Designing an Antibody Against Ribosomal Protein bS18

The target is bS18, a protein of the small ribosomal subunit, here from Actinomycetota; the sequence shown may be one domain of it. The binder is an antibody Fv, with one heavy-chain and one light-chain variable domain. Its site on bS18 combines a loop, the helix that follows it, and the end of a second helix with the residues just after. Structures and outcomes alike are computed by a prediction model, not measured, and may not reflect real binding.

Target sequence: MAKKQQPRRRTGPSTAPGRRKSCHFCRDKVSEIDYKNIAQLRRYISEKGKIRSRRITGACRRHQIQVAAAVKRAREMALLPYVG

Starting design: VH: QVQLTESGPGLVAPSQSLSITCTVSGFSLRKSLIHWVRQPPGKGLEWLVVILRDDDKFYNSALKSRLSISKDNSKSQVFLKMNSLQTDDTAMYYCARGLLMDYWGQGTTLTVSS VL: DIELTQSPATLSVTPGDSVSLSCRASQSISDMLHWYQQKSHESPRLLIKYASKLLSGIPSRFSGSGSGTDFTLSINSVETEDFGMYFCQQLNKLKATFGGGTKLEIK

In silico complex, binder last:
């Protein structure tokens, strides 16, 4: 299921260009992160189930928030383990 | 402990509908995922459907038009219905718990024969 | 849909032999490949999850390897209790697929 991603506007000059350019969700124009896509989400959690930091994921702040929300929902739905 | 038990009609005529019940105990159905899987005699496993905690459902694409699944959390039961049965629907039918199907019932045999 | 092809269809071996069972996916599934054992007249039993992670209670003679499209289940020194069917399984966006199975039988 893919949704058309709309460009909102140009970012201001204070945005860190390298981090934005390296976020693959931004490159792929991802608007939503599907909590049911277990393979994708598993890349953003550690072996113990902790959500990996942005330094490791390379996601921008917006998409990192979406990743965290999707992981939390997947845990609640018994699709991913809680930390441990 | 954790138990899943399938029950169904055993023998059904072609063109009729199947209704099979998976009754669970030792865990909360409300907090769980349940799959249905079948196995024709002497053949491999064929995944049919999963129902999630929030009642979202995902079906085997080849069988989707004939399958439905529902559950009653208060009765700890999951219901599988399959329409338009044919002889090649003859199989052992299993329910299984969890994303990776770590607990399975013993299965119930369905024979579709005139 | 992702297809899983298991080979060989049948392995005939003597207890004590070591064997490898193959599962090939029609497209890359990373490590999202799981292995089940089914003995005669029993329900399937999960052995290995995520290509290589043994479940608790599974003998250490079982191991799994692979990533992407090619996966292997290995049994070091087959015991008489190991004979039966072995299935690989993948789950993509909550839809599952099983391979056709490999029968491990006594020679």
């Amino acid at each position: 299921m893919a949704k058309k991603q709309q460009p909102r506007r140009r970012t201001g000059p204070s945005t860190a260009p390298g981090r934005r350019k390296s976020c693959h969700f931004c490159r792929d124009k991802v608007s939503e992160i599907d909590y049911k896509n277990i393979a994708q989400l598993r890349r953003y959690i550690s072996e113990k189930g902790k959500i990996r930091s942005r330094r490791i994921t390379g996601a921008c702040r917006r998409h990192q928030i979406q990743v965290a929300a999707a992981v939390k929902r997947a845990r609640e739905m018994a699709l991913l383990p809680y930390v441990g | 402990q954790v138990q899943l038990t399938e029950s169904g009609p055993g023998l059904v005529a072609p063109s009729q509908s199947l209704s099979i019940t998976c009754t669970v105990s030792g865990f909360s159905l409300r907090k769980s995922l349940i799959h249905w899987v079948r196995q024709p005699p002497g053949k491999g496993l064929e995944w049919l459907v999963v129902i999630l905690r929030d009642d979202d459902k995902f079906y085997n694409s080849a069988l989707k038009s004939r399958l439905s699944i529902s559950k009653d959390n208060s009765k700890s039961q999951v219901f599988l219905k399959m329409n338009s049965l044919q002889t090649d629907d003859t199989a052992m039918y299993y329910c299984a718990r969890g994303l990776l199907m770590d607990y399975w019932g013993q299965g119930t045999t369905l024979t579709v024969s005139s | 849909d992702i297809e899983l092809t298991q080979s060989p269809a049948t392995l005939s071996v003597t207890p004590g032999d070591s064997v490898s069972l193959s599962c090939r996916a029609s497209q890359s599934i990373s490590d999202m490949l799981h292995w089940y054992q089914q003995k005669s007249h029993e329900s399937p039993r999960l052995l290995i999850k995520y290509a290589s992670k043994l479940l608790s209670g599974i003998p250490s003679r079982f191991s799994g390897s692979g990533s992407g499209t090619d996966f292997t289940l290995s049994i070091n020194s087959v015991e008489t209790e190991d004979f039966g069917m072995y299935f690989c399984q993948q789950l993509n966006k909550l839809k599952a697929t099983f391979g056709g199975g490999t029968k491990l039988e006594i020679k």

Residues are numbered sequentially along each chain. On the target, the first loop offers D34, Y35, K36 and N37, and its helix offers I38, A39 and R42. The second helix brings R73, E76 and M77, followed by A78 and L79. The site is therefore a greasy surface edged with positive charge. The starting design is the first current lead, and each step below is compared with the lead of that moment.

Problem: Step 1 makes two substitutions in the second heavy-chain loop, L52Y + D54W. What do two large aromatic rings do here?

Solution: The pair is inferior by the score, so the current lead stays. In the lead, heavy-chain L52 and D54 both rest against target M77. The variant's placement is too uncertain to read new contacts. Perhaps the bulk of the two rings is hard to fit beside M77, but the substitutions are not separated.

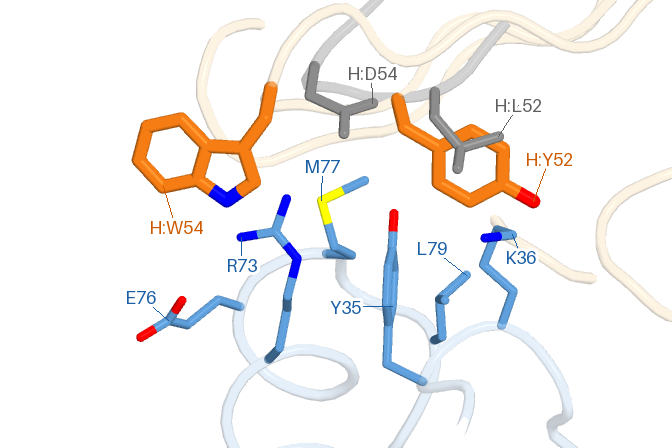
Heavy-chain L52Y and D54W near target K36, R73, M77 and L79, with old side chains gray, new ones orange and target residues blue. These views use one predicted model apiece and draw its polar contacts as dashes; a bond that most other predictions lack is treated as absent in the text.

Problem: Step 2 joins heavy-chain R53Y, in the second loop, to light-chain M32I + Y50P, in the first and second loops. Can all three positions change together?

Solution: By the score this variant is far inferior, and the lead is kept. Heavy-chain R53 hydrogen-bonds to the backbone of target E76 and lies against E76 and M77. Light-chain M32 covers I38 and A39, while Y50 lies on R42. No dependable placement is predicted for the replacements. Proline is a smaller, non-aromatic stand-in for tyrosine, which may matter at R42, yet no single substitution can be blamed.

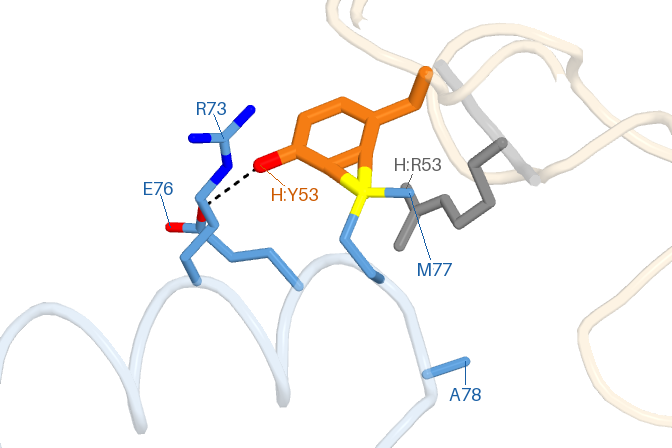
Heavy-chain R53Y near target R73, E76, M77 and A78.

Problem: Step 3 tries two conservative substitutions, heavy-chain D54E in the second loop and light-chain M32V in the first. Does keeping the charge and the greasy character keep the outcome?

Solution: The variant is level with the current lead by the score, and the lead is unchanged. Heavy-chain E54 still meets target M77, as D54 does. Light-chain V32 keeps A39 but lets go of I38, which M32 also covers. Elsewhere, light-chain K93 gains contact with K36 and heavy-chain L33 loses L79. The likely reason for the tie is that both side chains keep their basic character.

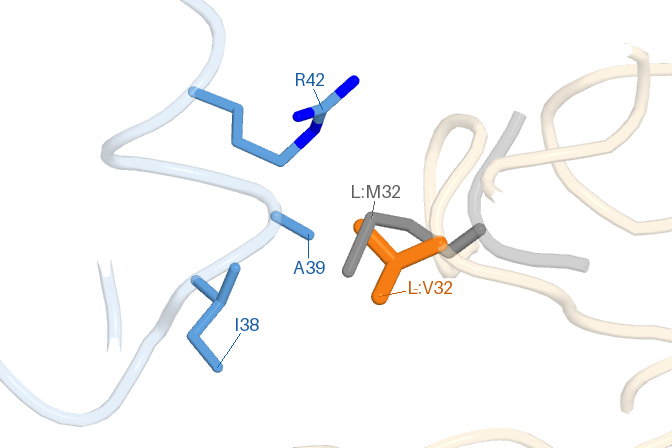
Light-chain M32V near target I38, A39 and R42.

Problem: Step 4 combines heavy-chain L33I + D56N, in the first and second loops, with light-chain L94I in the third. How much do these close relatives of the original residues alter?

Solution: Very little: the result is level by the score and the lead stands. Heavy-chain I33 keeps target A78 but not L79, both of which L33 touches. D56 has no steady contact in this lead, and N56 only grazes Y35. Light-chain I94 holds K36 and L79 just as L94 does. Leucine and isoleucine are similar in size and greasiness, which probably explains the tie.

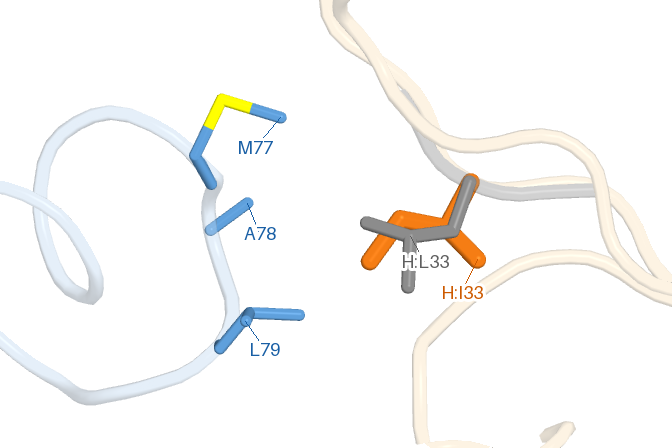
Heavy-chain L33I near target M77, A78 and L79.

Problem: Step 5 alters neighbours in the third light-chain loop, K93L + L94F. Is a greasier loop an advantage?

Solution: The substitutions are inferior by the score, and the lead remains. Light-chain F94 still covers target K36 and L79, as L94 does, while residue 93 trades a slight touch on K36 for one on N37. The visible losses are on the other chain: heavy-chain L52 leaves M77 and F58 leaves K36. Phenylalanine's larger size may disturb the fit, though the contacts do not prove it.

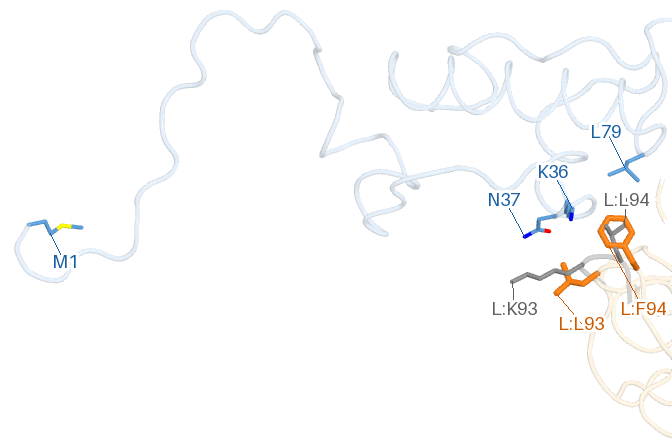
Light-chain L94F and K93L near target K36, N37 and L79.

Problem: Step 6 places an acid in the second heavy-chain loop, F58E, and two tryptophans on the light chain, M32W + Y50W. What is the combined effect?

Solution: Together they are inferior by the score; nothing is carried forward. In the lead, heavy-chain F58 lies on target K36, light-chain M32 on I38 and A39, and Y50 on R42. The new arrangement is not predicted clearly enough to describe. Two bulky tryptophans may crowd the surface, but this test cannot tell their effect from that of the acid.

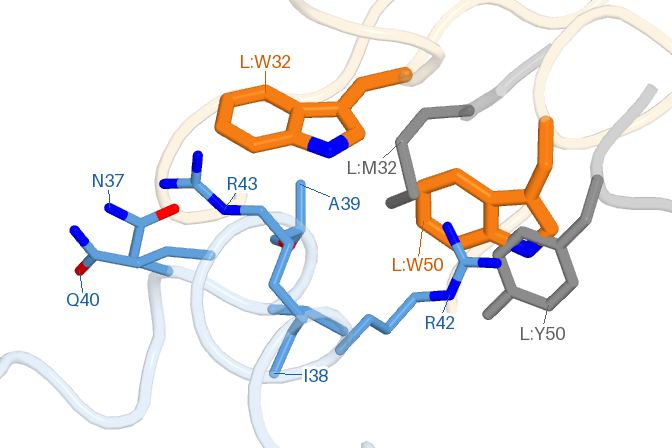
Light-chain M32W and Y50W near target N37, I38, A39 and R42.

Problem: Step 7 takes heavy-chain S32N + F58E, in the first and second loops, with light-chain L91M in the third. How does the acid fare in this company?

Solution: This variant is superior by the score and becomes the current lead. Heavy-chain E58 keeps F58's contact with target K36 and adds a salt bridge to it, a natural match of opposite charges. Residues 32 and 91 have no steady target contact before or after. Heavy-chain L52 moves from M77 to Y35, D56 gains a hydrogen bond to Y35, and light-chain K93 reaches N37, while heavy-chain L33 gives up A78 and L79. The new salt bridge is a plausible reason, not an isolated one.

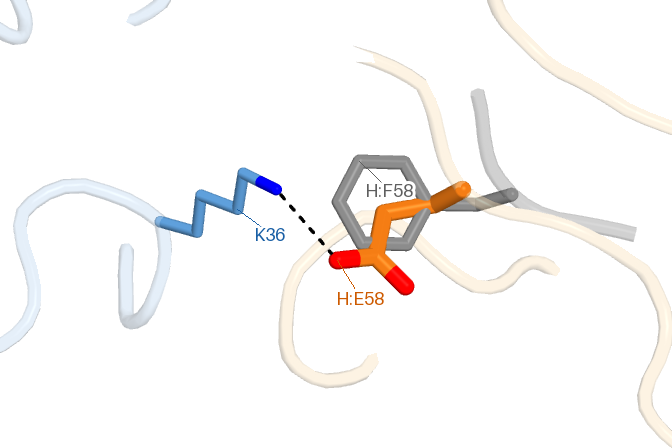
Heavy-chain F58E near target K36.

Problem: Step 8 substitutes L33Q + L52V, in the first and second heavy-chain loops. Can one greasy residue become polar and another shrink?

Solution: The pair is far inferior by the score, so the step 7 design stays in the lead. Heavy-chain Q33 lies on target L79, where L33 makes only light contact with M77 and L79. V52 swaps Y35 for M77. Nearby, R53 loses its hydrogen bond to the backbone of E76 and comes close to the like-charged R73, and D54 loses both its salt bridge with R73 and its contact with M77. Losing that charge pairing probably hurts.

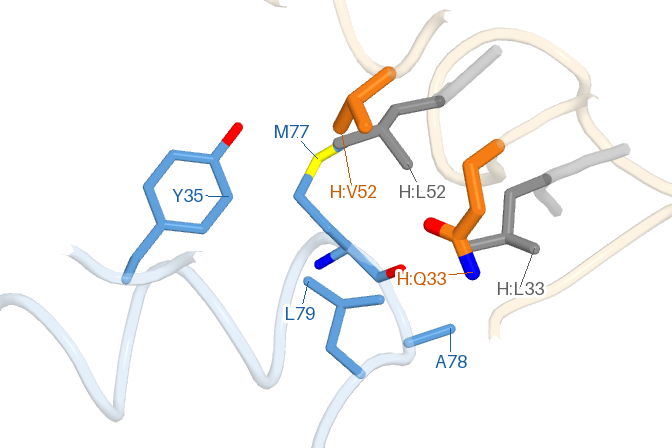
Heavy-chain L33Q and L52V near target Y35, M77, A78 and L79.

Problem: Step 9 adjusts the acids: heavy-chain D54N + D56E in the second loop, and light-chain D31Y in the first. Does the exact placement of charge matter?

Solution: The variant is inferior by the score, and the lead holds. Heavy-chain N54 keeps target M77 but loses D54's salt bridge with R73. E56 retains the hydrogen bond to Y35, yet pairs with R73 instead of K36. Light-chain Y31 merely brushes R42, where D31 forms a salt bridge. Heavy-chain E58 also stops lying on K36. The likeliest reason is that neutral side chains replace two acids facing arginines.

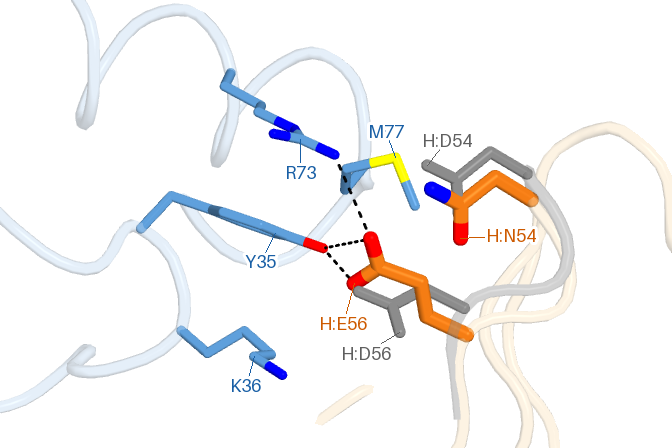
Heavy-chain D54N and D56E near target Y35, K36, R73 and M77.

Problem: Step 10 puts a proline in the second heavy-chain loop, L52P, alongside light-chain L94I in the third. Does the loop accept it?

Solution: By the score the result is far inferior, and the lead does not change. Heavy-chain L52 lies on target Y35, and light-chain L94 on K36 and L79; the variant offers no reliable view of either replacement. Since L94I sits in a level variant at step 4, suspicion falls on L52P, whose proline is smaller and more rigid. That remains an inference.

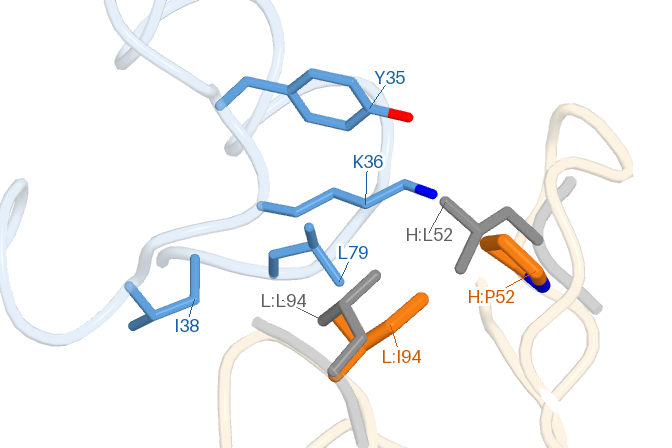
Heavy-chain L52P and light-chain L94I near target Y35, K36, I38 and L79.

Problem: Step 11 removes two positive charges, with heavy-chain R53P in the second loop and light-chain K93Y in the third. What replaces them at the surface?

Solution: The substitutions are superior by the score and form the new current lead. Heavy-chain P53 keeps target M77 but gives up R53's hydrogen bond to the backbone of E76. Light-chain Y93 does much more than K93, which touches N37: it covers D34, K36 and N37 and hydrogen-bonds to N37. Heavy-chain L33 regains A78 and L79, and L52 regains M77, though E58 no longer lies on K36. Tyrosine's broad, partly polar ring probably suits this mixed loop.

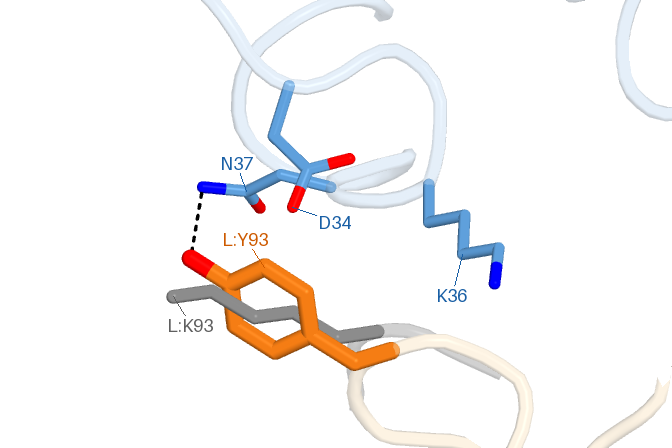
Light-chain K93Y near target D34, K36 and N37.

Problem: Step 12 strips side-chain character from three places: heavy-chain D56L in the second loop, and light-chain D31V + L94G in the first and third. What survives?

Solution: The variant is far inferior by the score and is set aside. In the lead, heavy-chain D56 hydrogen-bonds to target Y35 and forms a salt bridge with K36, light-chain D31 pairs with R42, and L94 covers K36 and L79. The replacements have no trustworthy placement. Two acids that face basic residues are gone, a likely cost, but the shares cannot be divided.

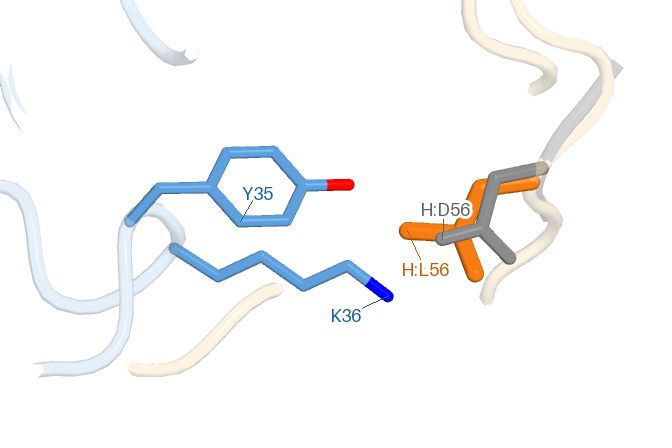
Heavy-chain D56L, laid onto the earlier design's pose, near target Y35 and K36.

Problem: Step 13 is confined to the light chain: D31W + M32W in the first loop and L94D in the third. Can large rings and a relocated acid serve instead?

Solution: They are far inferior by the score, leaving the lead in place. Light-chain D31 holds target R42 by a salt bridge, M32 covers I38, A39 and R42, and L94 lies on K36 and L79. Where the new side chains go is not predicted with confidence. A charged aspartate is a poor match for greasy L79, which may contribute.

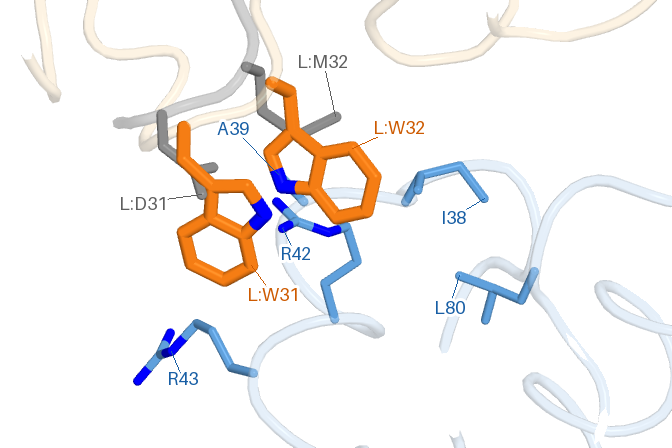
Light-chain D31W and M32W, laid onto the earlier design's pose, near target I38, A39 and R42.

Problem: Step 14 makes three light-chain substitutions, I29V + L55E + N92S, one in each loop. Do positions without steady target contact matter?

Solution: The trio is superior by the score and is carried forward as the current lead. Light-chain V29 and E55 still make no steady contact, but S92 gains backbone-to-backbone hydrogen bonding with target I38 and A39. Heavy-chain K57 gains a backbone hydrogen bond to K36, E58 lies on K36 again, and L99 touches I38. In exchange, heavy-chain L33 leaves A78 and light-chain Y93 loses its bond to N37. Serine's small size may help the loop come close, but the contacts do not single out one substitution.

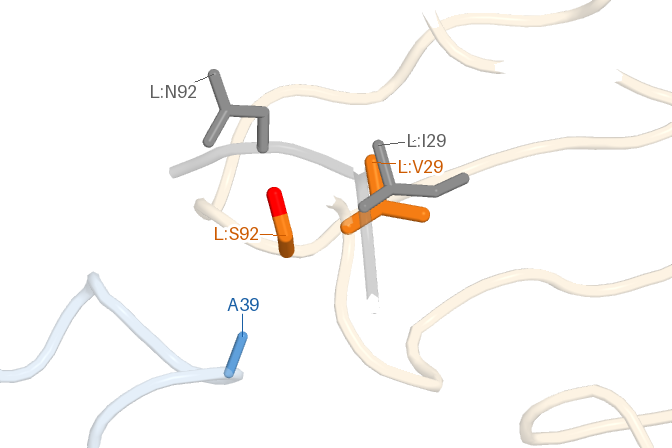
Light-chain N92S and I29V near target A39.

Problem: Step 15 changes two light-chain residues, D31N in the first loop and Y50G in the second. How much rests on them?

Solution: The result is far inferior by the score, and the lead is retained. Light-chain D31 forms a salt bridge with target R42 and Y50 lies on the same residue; neither N31 nor G50 keeps a steady contact. Asparagine has no charge and glycine no side chain, so R42 probably loses its partners. Which loss weighs more is unknown.

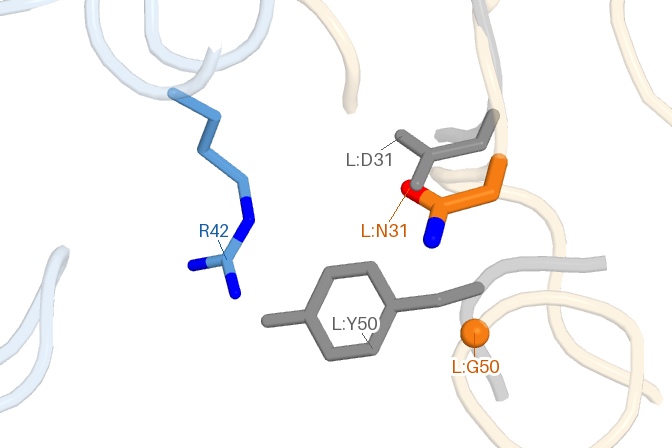
Light-chain D31N and Y50G near target R42.

Problem: Step 16 returns to the second heavy-chain loop with D54W + D56Y. Can aromatic contact stand in for acids?

Solution: This pair is inferior by the score, so the step 14 design remains the lead. Heavy-chain W54 keeps target M77 but not D54's salt bridge with R73. Y56 covers K36 and M77, yet loses D56's hydrogen bond to Y35 and salt bridge with K36. K57's backbone bond to K36 disappears too, and E58 no longer lies on that lysine. Added ring contact apparently does not repay the lost charge pairing.

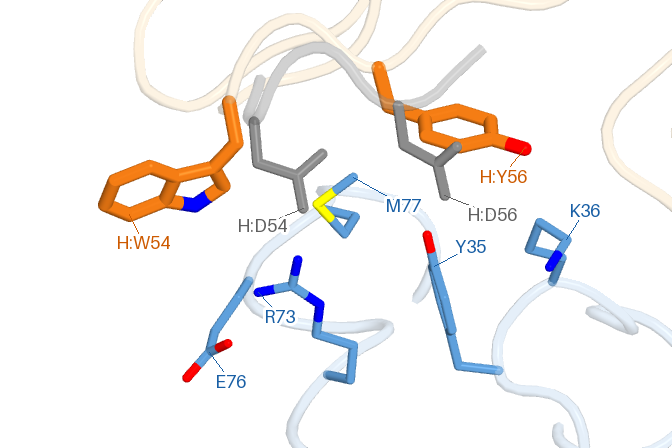
Heavy-chain D54W and D56Y near target Y35, K36, R73 and M77.

The best design overall is the one from step 14, far superior to the start by the score, with a predicted interface of moderate confidence. It carries heavy-chain S32N + R53P + F58E and light-chain I29V + L55E + L91M + N92S + K93Y.

Final design: VH: QVQLTESGPGLVAPSQSLSITCTVSGFSLRKNLIHWVRQPPGKGLEWLVVILPDDDKEYNSALKSRLSISKDNSKSQVFLKMNSLQTDDTAMYYCARGLLMDYWGQGTTLTVSS VL: DIELTQSPATLSVTPGDSVSLSCRASQSVSDMLHWYQQKSHESPRLLIKYASKLESGIPSRFSGSGSGTDFTLSINSVETEDFGMYFCQQMSYLKATFGGGTKLEIK

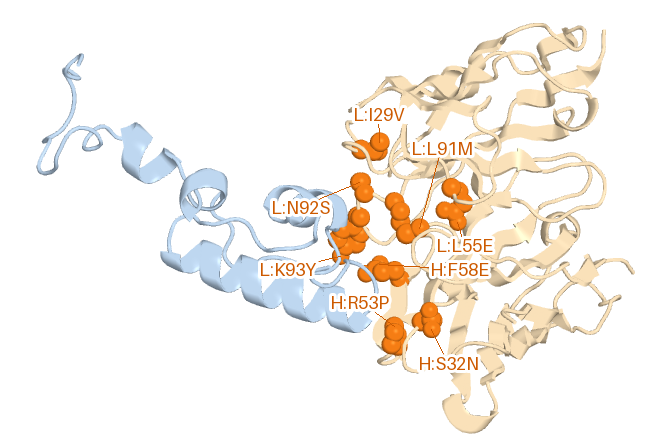
The whole final complex, with the target pale blue, the binder pale orange and the side chains that differ from the start as orange spheres.

What this target wants, as far as the predictions favor anything, is acids facing its basic residues and well-fitted greasy contact between them. On the heavy chain, D54 faces R73, and D56 and E58 face K36. Neutral replacements at 54 and 56 score lower once those pairings exist, though always in combination; glutamate at 54 is tolerated in step 3. On the light chain, D31 belongs opposite R42, and every variant that replaces it is inferior.

The greasy positions are heavy-chain L52 and L99 and light-chain M32 and L94, which cover M77, I38, A39 and L79. Medium-sized, flexible side chains seem preferable there: tryptophan at light-chain 32 and phenylalanine at 94 appear only in inferior variants, as do glycine and aspartate at 94. Light-chain Y50 also looks worth keeping over R42, and Y93 suits the D34 to N37 loop. The things to avoid are losing an acid that faces a lysine or arginine, and forcing bulk into the greasy patch. Because most substitutions are tested together, these are leanings, not proofs.